Student: What is the target, and where does the binder meet it?

Tutor: It is a helix-turn-helix transcriptional regulator from Clostridiaceae, possibly just one domain. The binder, a nanobody, is modelled against a mostly helical surface with some adjoining loop residues. Every structure and binding outcome here is computed rather than measured.

Student: The target sequence is: MQTDNKKIIGANIKKARKSKSMTQLEVAEKINISRNYLSDLENGRYAPSSEKLLLLAKCLELDVNKILKQIEM

The starting nanobody, numbered sequentially along its chain, is: QVQLVESGGGSVQAGGSLRLSCAASGNINSDFRAGWFRQGPGKEREGVASIIVLFGYTYYTDSVKGRFTISQDNAKNTIYLQMNSLKPEDTAMYFCAGPNNFLVTLRNPEGYAYWGRGTQVTVSS

Predicted starting complex, target first:
Amino acid sequence: MQTDNKKIIGANIKKARKSKSMTQLEVAEKINISRNYLSDLENGRYAPSSEKLLLLAKCLELDVNKILKQIEM
Amino acid sequence: QVQLVESGGGSVQAGGSLRLSCAASGNINSDFRAGWFRQGPGKEREGVASIIVLFGYTYYTDSVKGRFTISQDNAKNTIYLQMNSLKPEDTAMYFCAGPNNFLVTLRNPEGYAYWGRGTQVTVSS
């Protein structure tokens, strides 16, 4: 079974958001997306664009290189 | 829509170097991941190297790690594959490819929507 890259990214976003004690609404407002879209990203229903991933990384201090390494593994 | 054209193939002695180019038309910027694949005589097509344009993130299959370098020139919409210390086993048709999104890896060639026609690399012993 092939690893689901959307779920890998979503899990990292959710973990980082919770570790900063931020709501989905707070994060979504900071990067100008809907809360529903952020929920879809966190649950792995959609992949973010590379630009949205960059914005999330700035907001949540995600380690993008670590996430990309997990996808390649 | 993206069109990809490879160049730079040729014949070289073992230990030599070649630089492949992949010129892209269309938008290869934000979401684009470029990959190099190769297919040797009687072999299945295999991934070689990839780059995610926005992050500059590179990945190499183990057989080329340390010998090949993928890079980009965004001003020219061009992706390069520098191939050093070439071996006869590197003999193959080399293809530049682009996936539908930057999350598709070399393990999933079926997710690559844009393919060049290929450029032949022949390494003699």
């Amino acid at each position: 079974m092939q690893t689901d890259n959307k779920k890998i990214i979503g899990a990292n976003i959710k973990k980082a958001r919770k570790s900063k004690s931020m709501t989905q609404l707070e994060v979504a407002e900071k990067i100008n997306i809907s809360r529903n879209y952020l929920s879809d990203l966190e649950n792995g229903r959609y992949a973010p664009s590379s630009e949205k991933l960059l914005l999330l990384a700035k907001c949540l201090e995600l380690d993008v290189n670590k996430i990309l390494k997990q996808i390649e593994m | 829509q993206v069109q990809l054209v490879e160049s730079g193939g040729g014949s070289v002695q073992a230990g030599g170097s070649l630089r492949l180019s992949c010129a892209a038309s269309g938008n290869i910027n934000s979401d684009f991941r470029a990959g190099w694949f190769r297919q040797g005589p009687g072999k299945e097509r295999e991934g070689v190297a990839s780059i995610i344009v926005l992050f500059g993130y590179t990945y190499y299959t183990d057989s080329v790690k340390g010998r090949f370098t993928i890079s980009q020139d965004n001003a020219k919409n061009t992706i390069y594959l520098q191939m050093n210390s070439l071996k006869p086993e590197d003999t193959a048709m080399y293809f530049c490819a682009g996936p539908n999104n930057f999350l598709v890896t070399l393990r999933n060639p079926e997710g690559y929507a844009y393919w060049g026609r290929g450029t032949q690399v022949t390494v003699s012993s």

That is our first baseline. In its CDR2, Tyr57 rests against the target's Leu68 and Glu72. Does Tyr57→Arg damage binding?

Tutor: It does; predicted binding suffers, and no reliable pose emerges. Arginine could in principle pair with Glu72, but it may cover Leu68 less well than a flat ring.

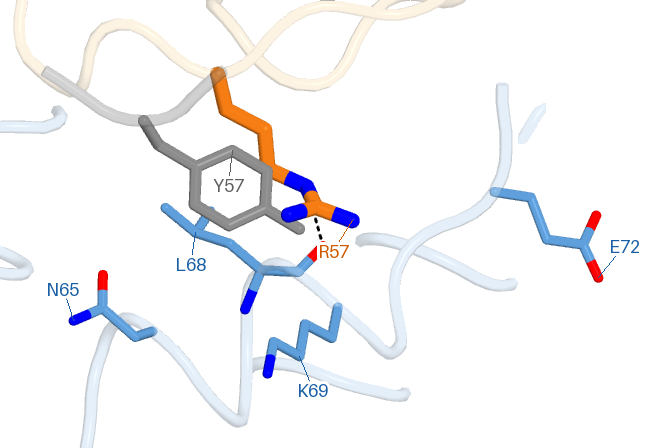
Tyr57→Arg near target Asn65, Leu68, Lys69 and Glu72, with the old side chain gray, the new one orange and target residues blue. Only one of the repeated predictions is pictured each time, with dashes for its possible hydrogen bonds; the text follows the consensus of the predictions, so the two can differ.

Student: The binder's Leu54, in CDR2, touches target Ser50 and Glu51, while Thr105, in CDR3, touches Ile71 and Glu72. Would Leu54→Ile/Thr105→Arg disrupt binding?

Tutor: No, it enhances predicted binding, and this candidate becomes the baseline. Ile54 keeps the old contacts and adds the target's own Leu54. Arg105 keeps its neighbors too and hydrogen-bonds to the backbone of Met73. Elsewhere, binder Leu106 gains a backbone hydrogen bond to Glu72, Tyr57 leaves Glu72, and Arg107 loses its bond to Ile71's backbone. Better nonpolar fit and arginine's reach may both help, but neither swap can be credited alone.

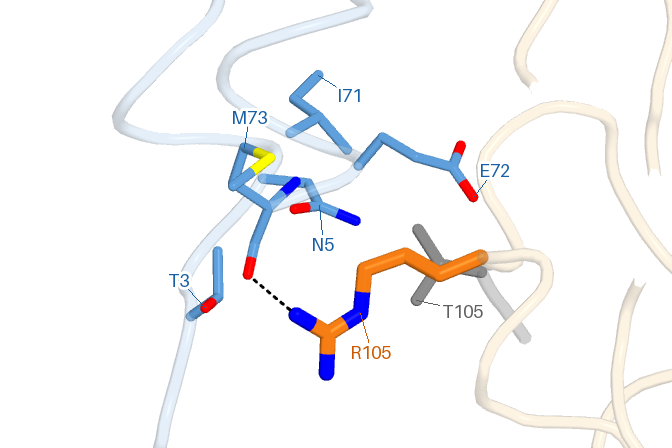
Thr105→Arg with target Ile71, Glu72 and Met73.

Student: Asp31, in CDR1, hydrogen-bonds to both the side chain and backbone of target Ser50. What does Asp31→Leu do to the strength of the complex?

Tutor: It weakens it greatly in the prediction, leaving no dependable pose. Leucine is similar in size, but its side chain cannot accept hydrogen bonds, so a polar anchor is probably lost.

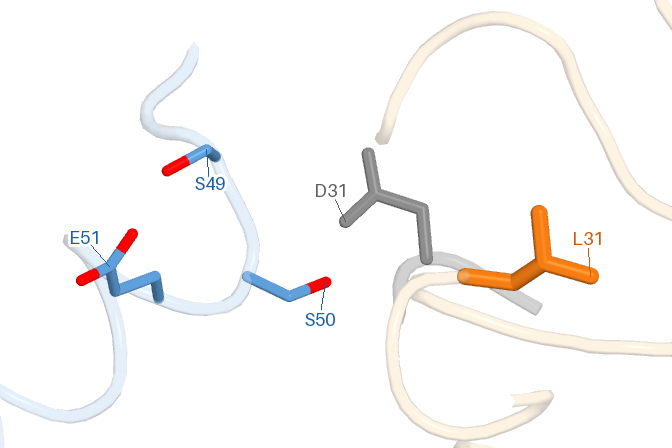
Asp31→Leu beside target Ser49, Ser50 and Glu51.

Student: Phe55, in CDR2, lies against target Ser50, Leu53, Leu54, Val64 and Leu68, and Leu103, in CDR3, against Ile9. Does Phe55→Tyr/Leu103→Phe retain, exceed or fall short of the baseline's binding?

Tutor: It is predicted to fall short, with the pose uncertain. One swap brings a hydroxyl into greasy surroundings and the other adds bulk near Ile9. Either could be responsible.

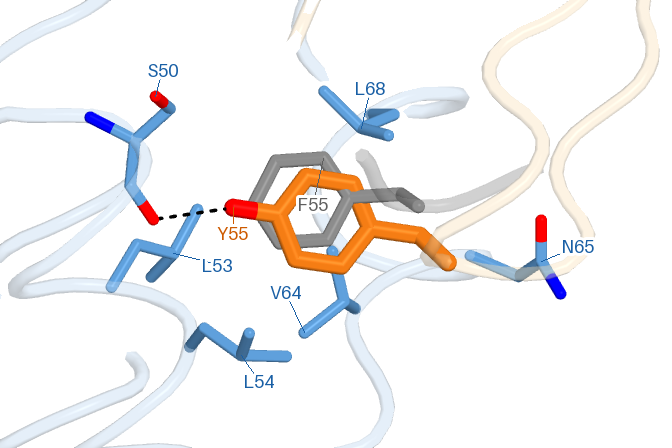
Phe55→Tyr among target Ser50, Leu53, Leu54, Val64 and Leu68.

Student: The binder's Tyr57 now sits against target Asn65 and Leu68. Tell me whether Tyr57→Leu affects binding.

Tutor: It seems to: predicted binding weakens, and the binder has no clear placement. Being hydrophobic is apparently not enough here. The ring's breadth or its hydroxyl may matter.

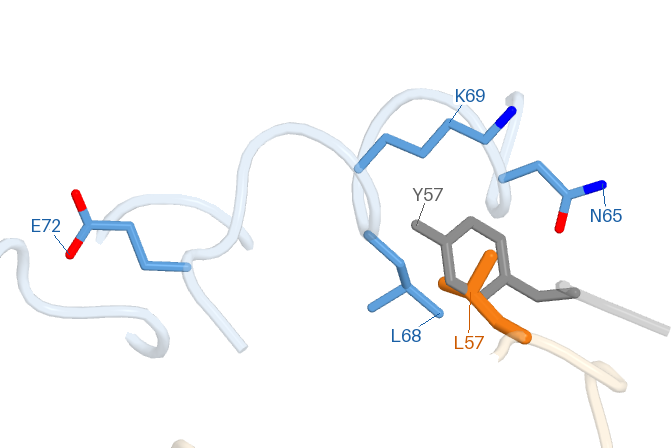
Tyr57→Leu near target Asn65, Leu68, Lys69 and Glu72.

Student: Binder Ile54 contacts target Ser50, Glu51 and Leu54, while Arg107, in CDR3, only grazes Glu72 and Met73. Is the interaction likely to be reinforced by Ile54→Tyr/Arg107→Trp?

Tutor: No, it is predicted to be severely undermined, with no trustworthy pose. Two large rings arrive together, so crowding is plausible, as is a cost from losing arginine's charge. Their effects can't be separated.

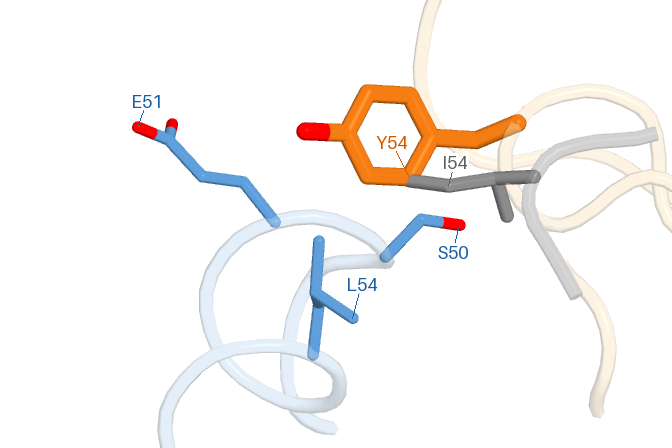
Ile54→Tyr beside target Ser50, Glu51 and Leu54.

Student: Ser30, in CDR1, hydrogen-bonds to target Glu51. Does Ser30→Thr damage binding?

Tutor: It doesn't; predicted binding is about the same. Threonine keeps the hydrogen bond and also leans against Glu51. The shared hydroxyl probably does the work, with the extra methyl merely tolerated. The baseline keeps serine.

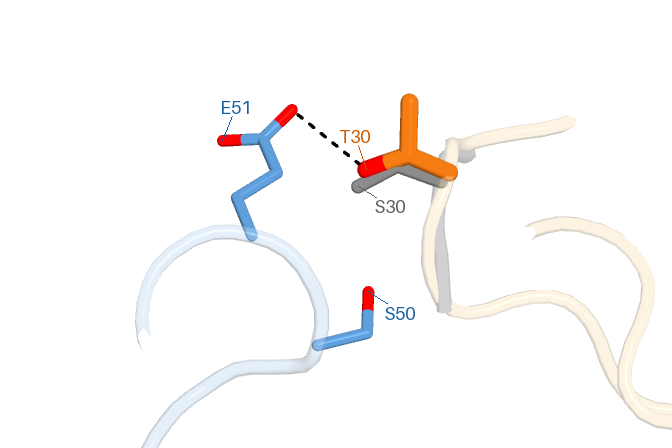
Ser30→Thr next to target Ser50 and Glu51.

Student: Phe102, in CDR3, covers target Ser49, Ser50 and Leu53. Would Phe102→Gln disrupt binding?

Tutor: Yes, predicted binding is badly disrupted, and no convincing pose remains. A flexible, polar amide probably cannot replace the broad face that the ring presents to this patch.

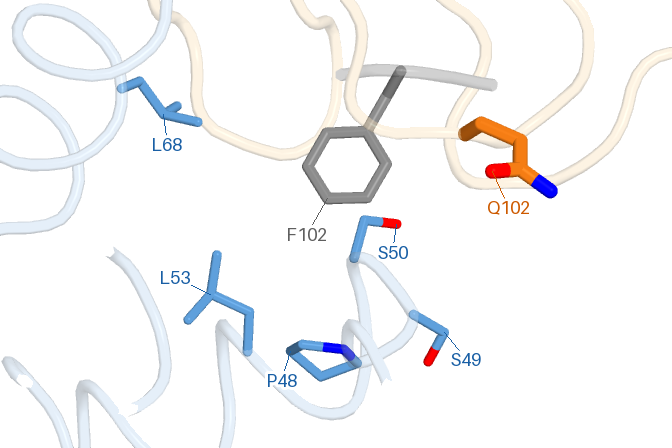
Phe102→Gln laid onto the baseline's pose, with target Ser49, Ser50, Leu53 and Leu68.

Student: Back to the binder's Tyr57, against target Asn65 and Leu68. What does Tyr57→Lys do to the strength of the complex?

Tutor: It weakens it, by prediction, and the pose is again unresolved. Target Lys69 is nearby and might repel a positive charge, but neutral leucine also loses ground. The missing tyrosine ring is the simpler explanation for all three swaps.

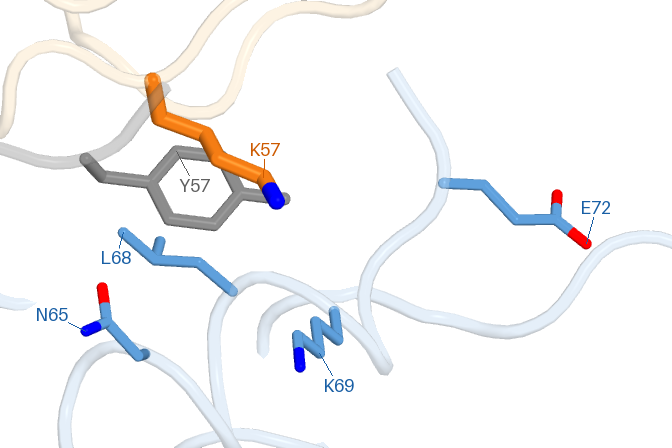
Tyr57→Lys near target Asn65, Leu68, Lys69 and Glu72.

Student: Take the binder's Phe102 again, on target Ser49, Ser50 and Leu53. Does Phe102→Tyr retain, exceed or fall short of the baseline's binding?

Tutor: It is predicted to exceed it, so Tyr102 joins the baseline. The ring keeps its contacts, reaches Leu68 and gains a hydrogen bond to the backbone of Pro48. Binder Ser30 also picks up a hydrogen bond to Ser50, and Leu103 now meets Ile71. The likely benefit is preserved packing plus a hydroxyl that finds a partner.

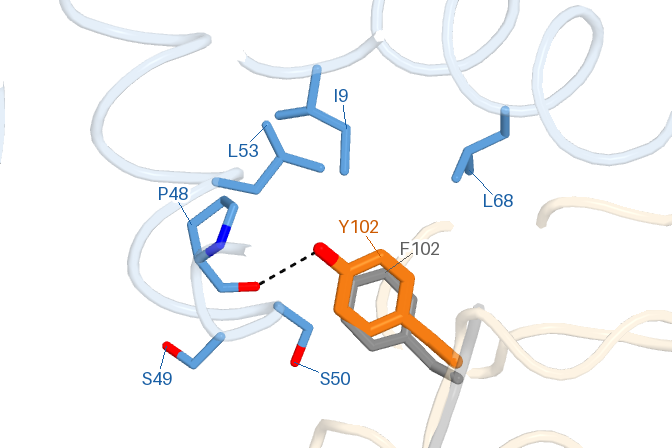
Phe102→Tyr with target Pro48, Ser49, Ser50, Leu53 and Leu68.

Student: Binder Phe55 still nestles among target Ser50, Leu53, Leu54, Val64 and Leu68. Tell me whether Phe55→Tyr alone affects binding.

Tutor: It seems to: predicted binding weakens sharply. Tyr55 hydrogen-bonds to the backbone of Ser50 but loses Leu53, and binder Leu103 loses Ile71. Fitting a hydroxyl into this hydrophobic pocket probably displaces the ring, costing more than the bond repays. This swap may also have contributed to the decline when it was paired with Leu103→Phe.

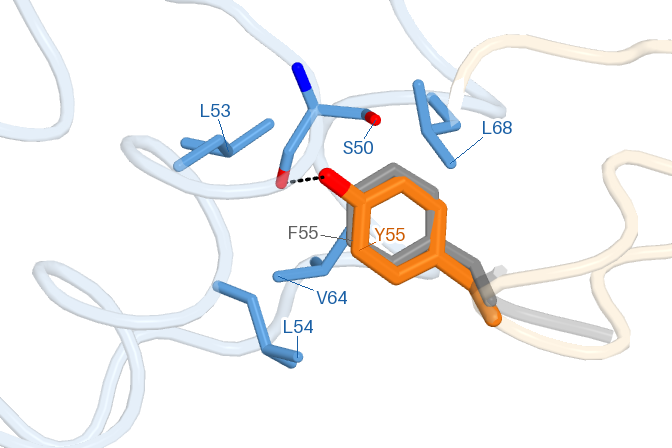
Phe55→Tyr among target Ser50, Leu53, Leu54, Val64 and Leu68.

Student: Binder Tyr102 bonds to the backbone of target Pro48 and touches Ser49, Ser50, Leu53 and Leu68. Is the interaction likely to be reinforced by Tyr102→Leu?

Tutor: No, the prediction has it heavily undermined. Leucine reaches only Ser50 and Leu53. Binder Leu103 gains a contact with Ala47, but Ser30 loses its hydrogen bonds to Ser50 and its packing against Glu51. Together with the glutamine result, this suggests the position needs an aromatic ring, which may also help seat CDR1.

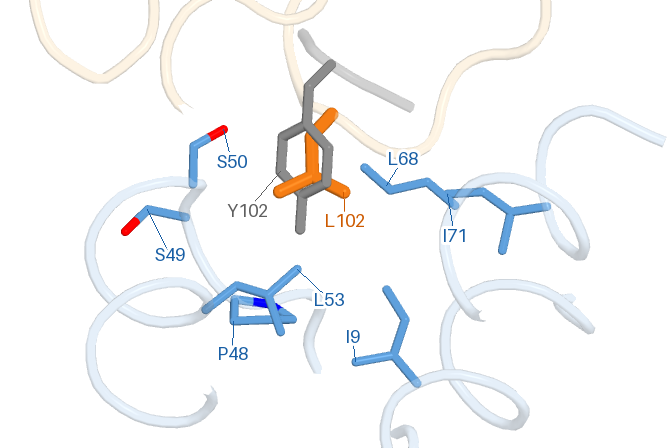
Tyr102→Leu with target Pro48, Ser49, Ser50, Leu53 and Leu68.

Student: The binder's Arg107 now just brushes target Met73. Does Arg107→Tyr damage binding?

Tutor: It does; predicted binding suffers greatly, and no firm pose is found. So faint a contact doesn't explain this. Arginine may support the shape of CDR3, or offer useful charge near Glu72 and the end of the target chain. Either would also fit the candidate carrying Trp107.

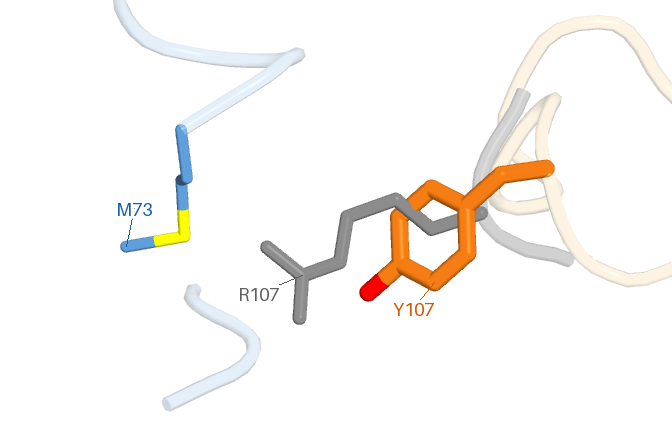
Arg107→Tyr laid onto the baseline's pose, near target Met73.

Student: Binder Asp31 still makes its hydrogen bonds to target Ser50. Would Asp31→Phe disrupt binding?

Tutor: Yes, binding is predicted to be severely disrupted, with no credible pose. Like leucine, phenylalanine has no side-chain acceptor for Ser50, and a larger nonpolar surface evidently doesn't compensate.

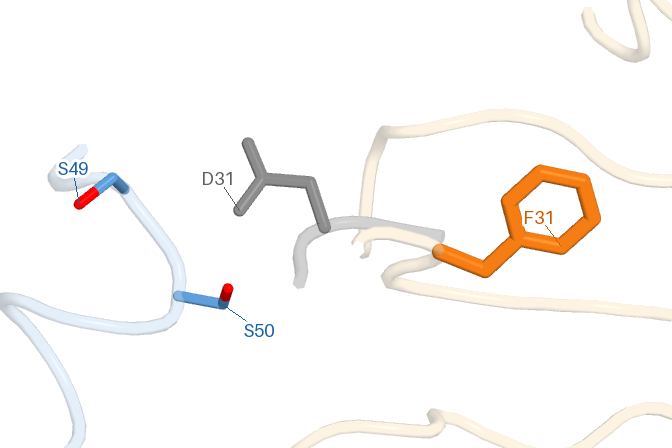
Asp31→Phe laid onto the baseline's pose, beside target Ser49 and Ser50.

Student: Tyr112, in CDR3, has no consistent contact with the target. What does Tyr112→Trp do to the strength of the complex?

Tutor: It weakens it in the model. Tryptophan makes no steady contact either, but binder Asp31 ends up close to the like-charged Glu51 of the target, and Ser30 stops packing against Glu51. The larger ring may shift the loops indirectly.

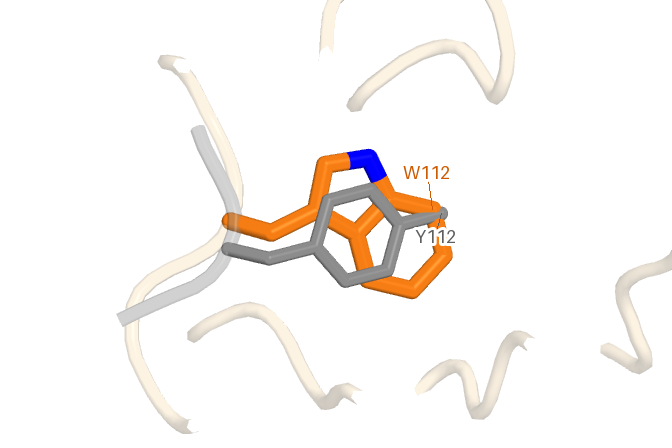
Tyr112→Trp, with no target residue close enough to be drawn.

Student: Pro99, in CDR3, also makes no lasting contact with the target. Does Pro99→Val retain, exceed or fall short of the baseline's binding?

Tutor: It is predicted to exceed it by a wide margin, and Val99 enters the baseline. Valine has no steady target contact either, so contacts don't explain the gain. Replacing proline frees the backbone and restores an amide hydrogen, which may let CDR3 settle into a more suitable shape.

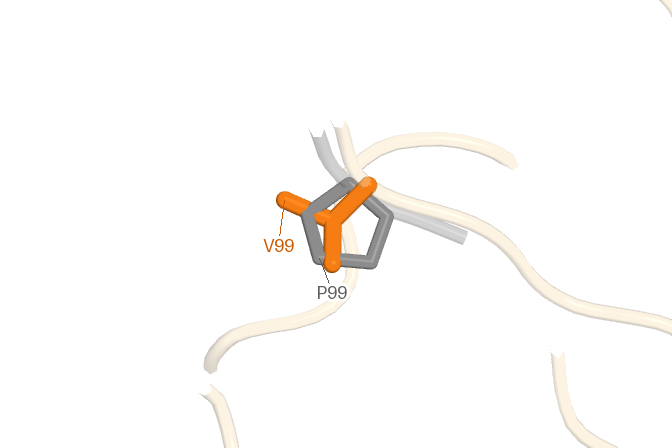
Pro99→Val, with no target residue near enough to be shown.

Student: Which design is best overall?

Tutor: The one carrying Leu54→Ile/Pro99→Val/Phe102→Tyr/Thr105→Arg. It is predicted to bind far better than the start, and its interface is modelled with confidence.

Its sequence is: QVQLVESGGGSVQAGGSLRLSCAASGNINSDFRAGWFRQGPGKEREGVASIIVIFGYTYYTDSVKGRFTISQDNAKNTIYLQMNSLKPEDTAMYFCAGVNNYLVRLRNPEGYAYWGRGTQVTVSS

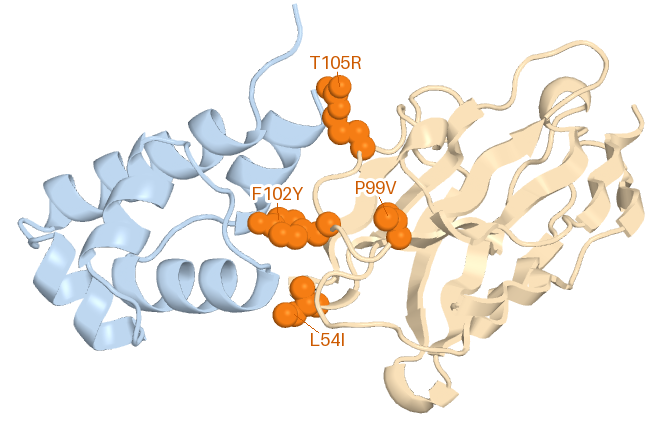
The whole final complex, with the target pale blue, the binder pale orange and side chains that differ from the start as orange spheres.

Student: So what does this target want from a binder?

Tutor: The predictions favor a core of three binder rings. Phe55 fills the hydrophobic pocket formed by target Leu53, Leu54, Val64 and Leu68. Tyr102 covers Ser49, Ser50, Leu53 and Leu68 while bonding to Pro48's backbone, and Tyr57 lies over Asn65 and Leu68. The binder's aliphatic Ile52, Ile54 and Leu103 add packing around them.

At the edges, they favor polar partners. On one side, binder Asp31 anchors target Ser50, and serine or threonine at 30 offers Glu51 a hydroxyl. On the other, Glu72 receives a salt bridge from binder Arg33, packing from Tyr59 and Arg105, and a backbone hydrogen bond from Leu106. Arg107 is worth keeping beside Met73, and valine is preferred to proline at 99, probably for loop shape.

They disfavor nonpolar replacements for Asp31, a hydroxyl on the ring at 55, losing the rings at 57 or 102, an aromatic at 107, and tryptophan at 112. An added hydrogen bond appears to pay off here when the surrounding packing survives.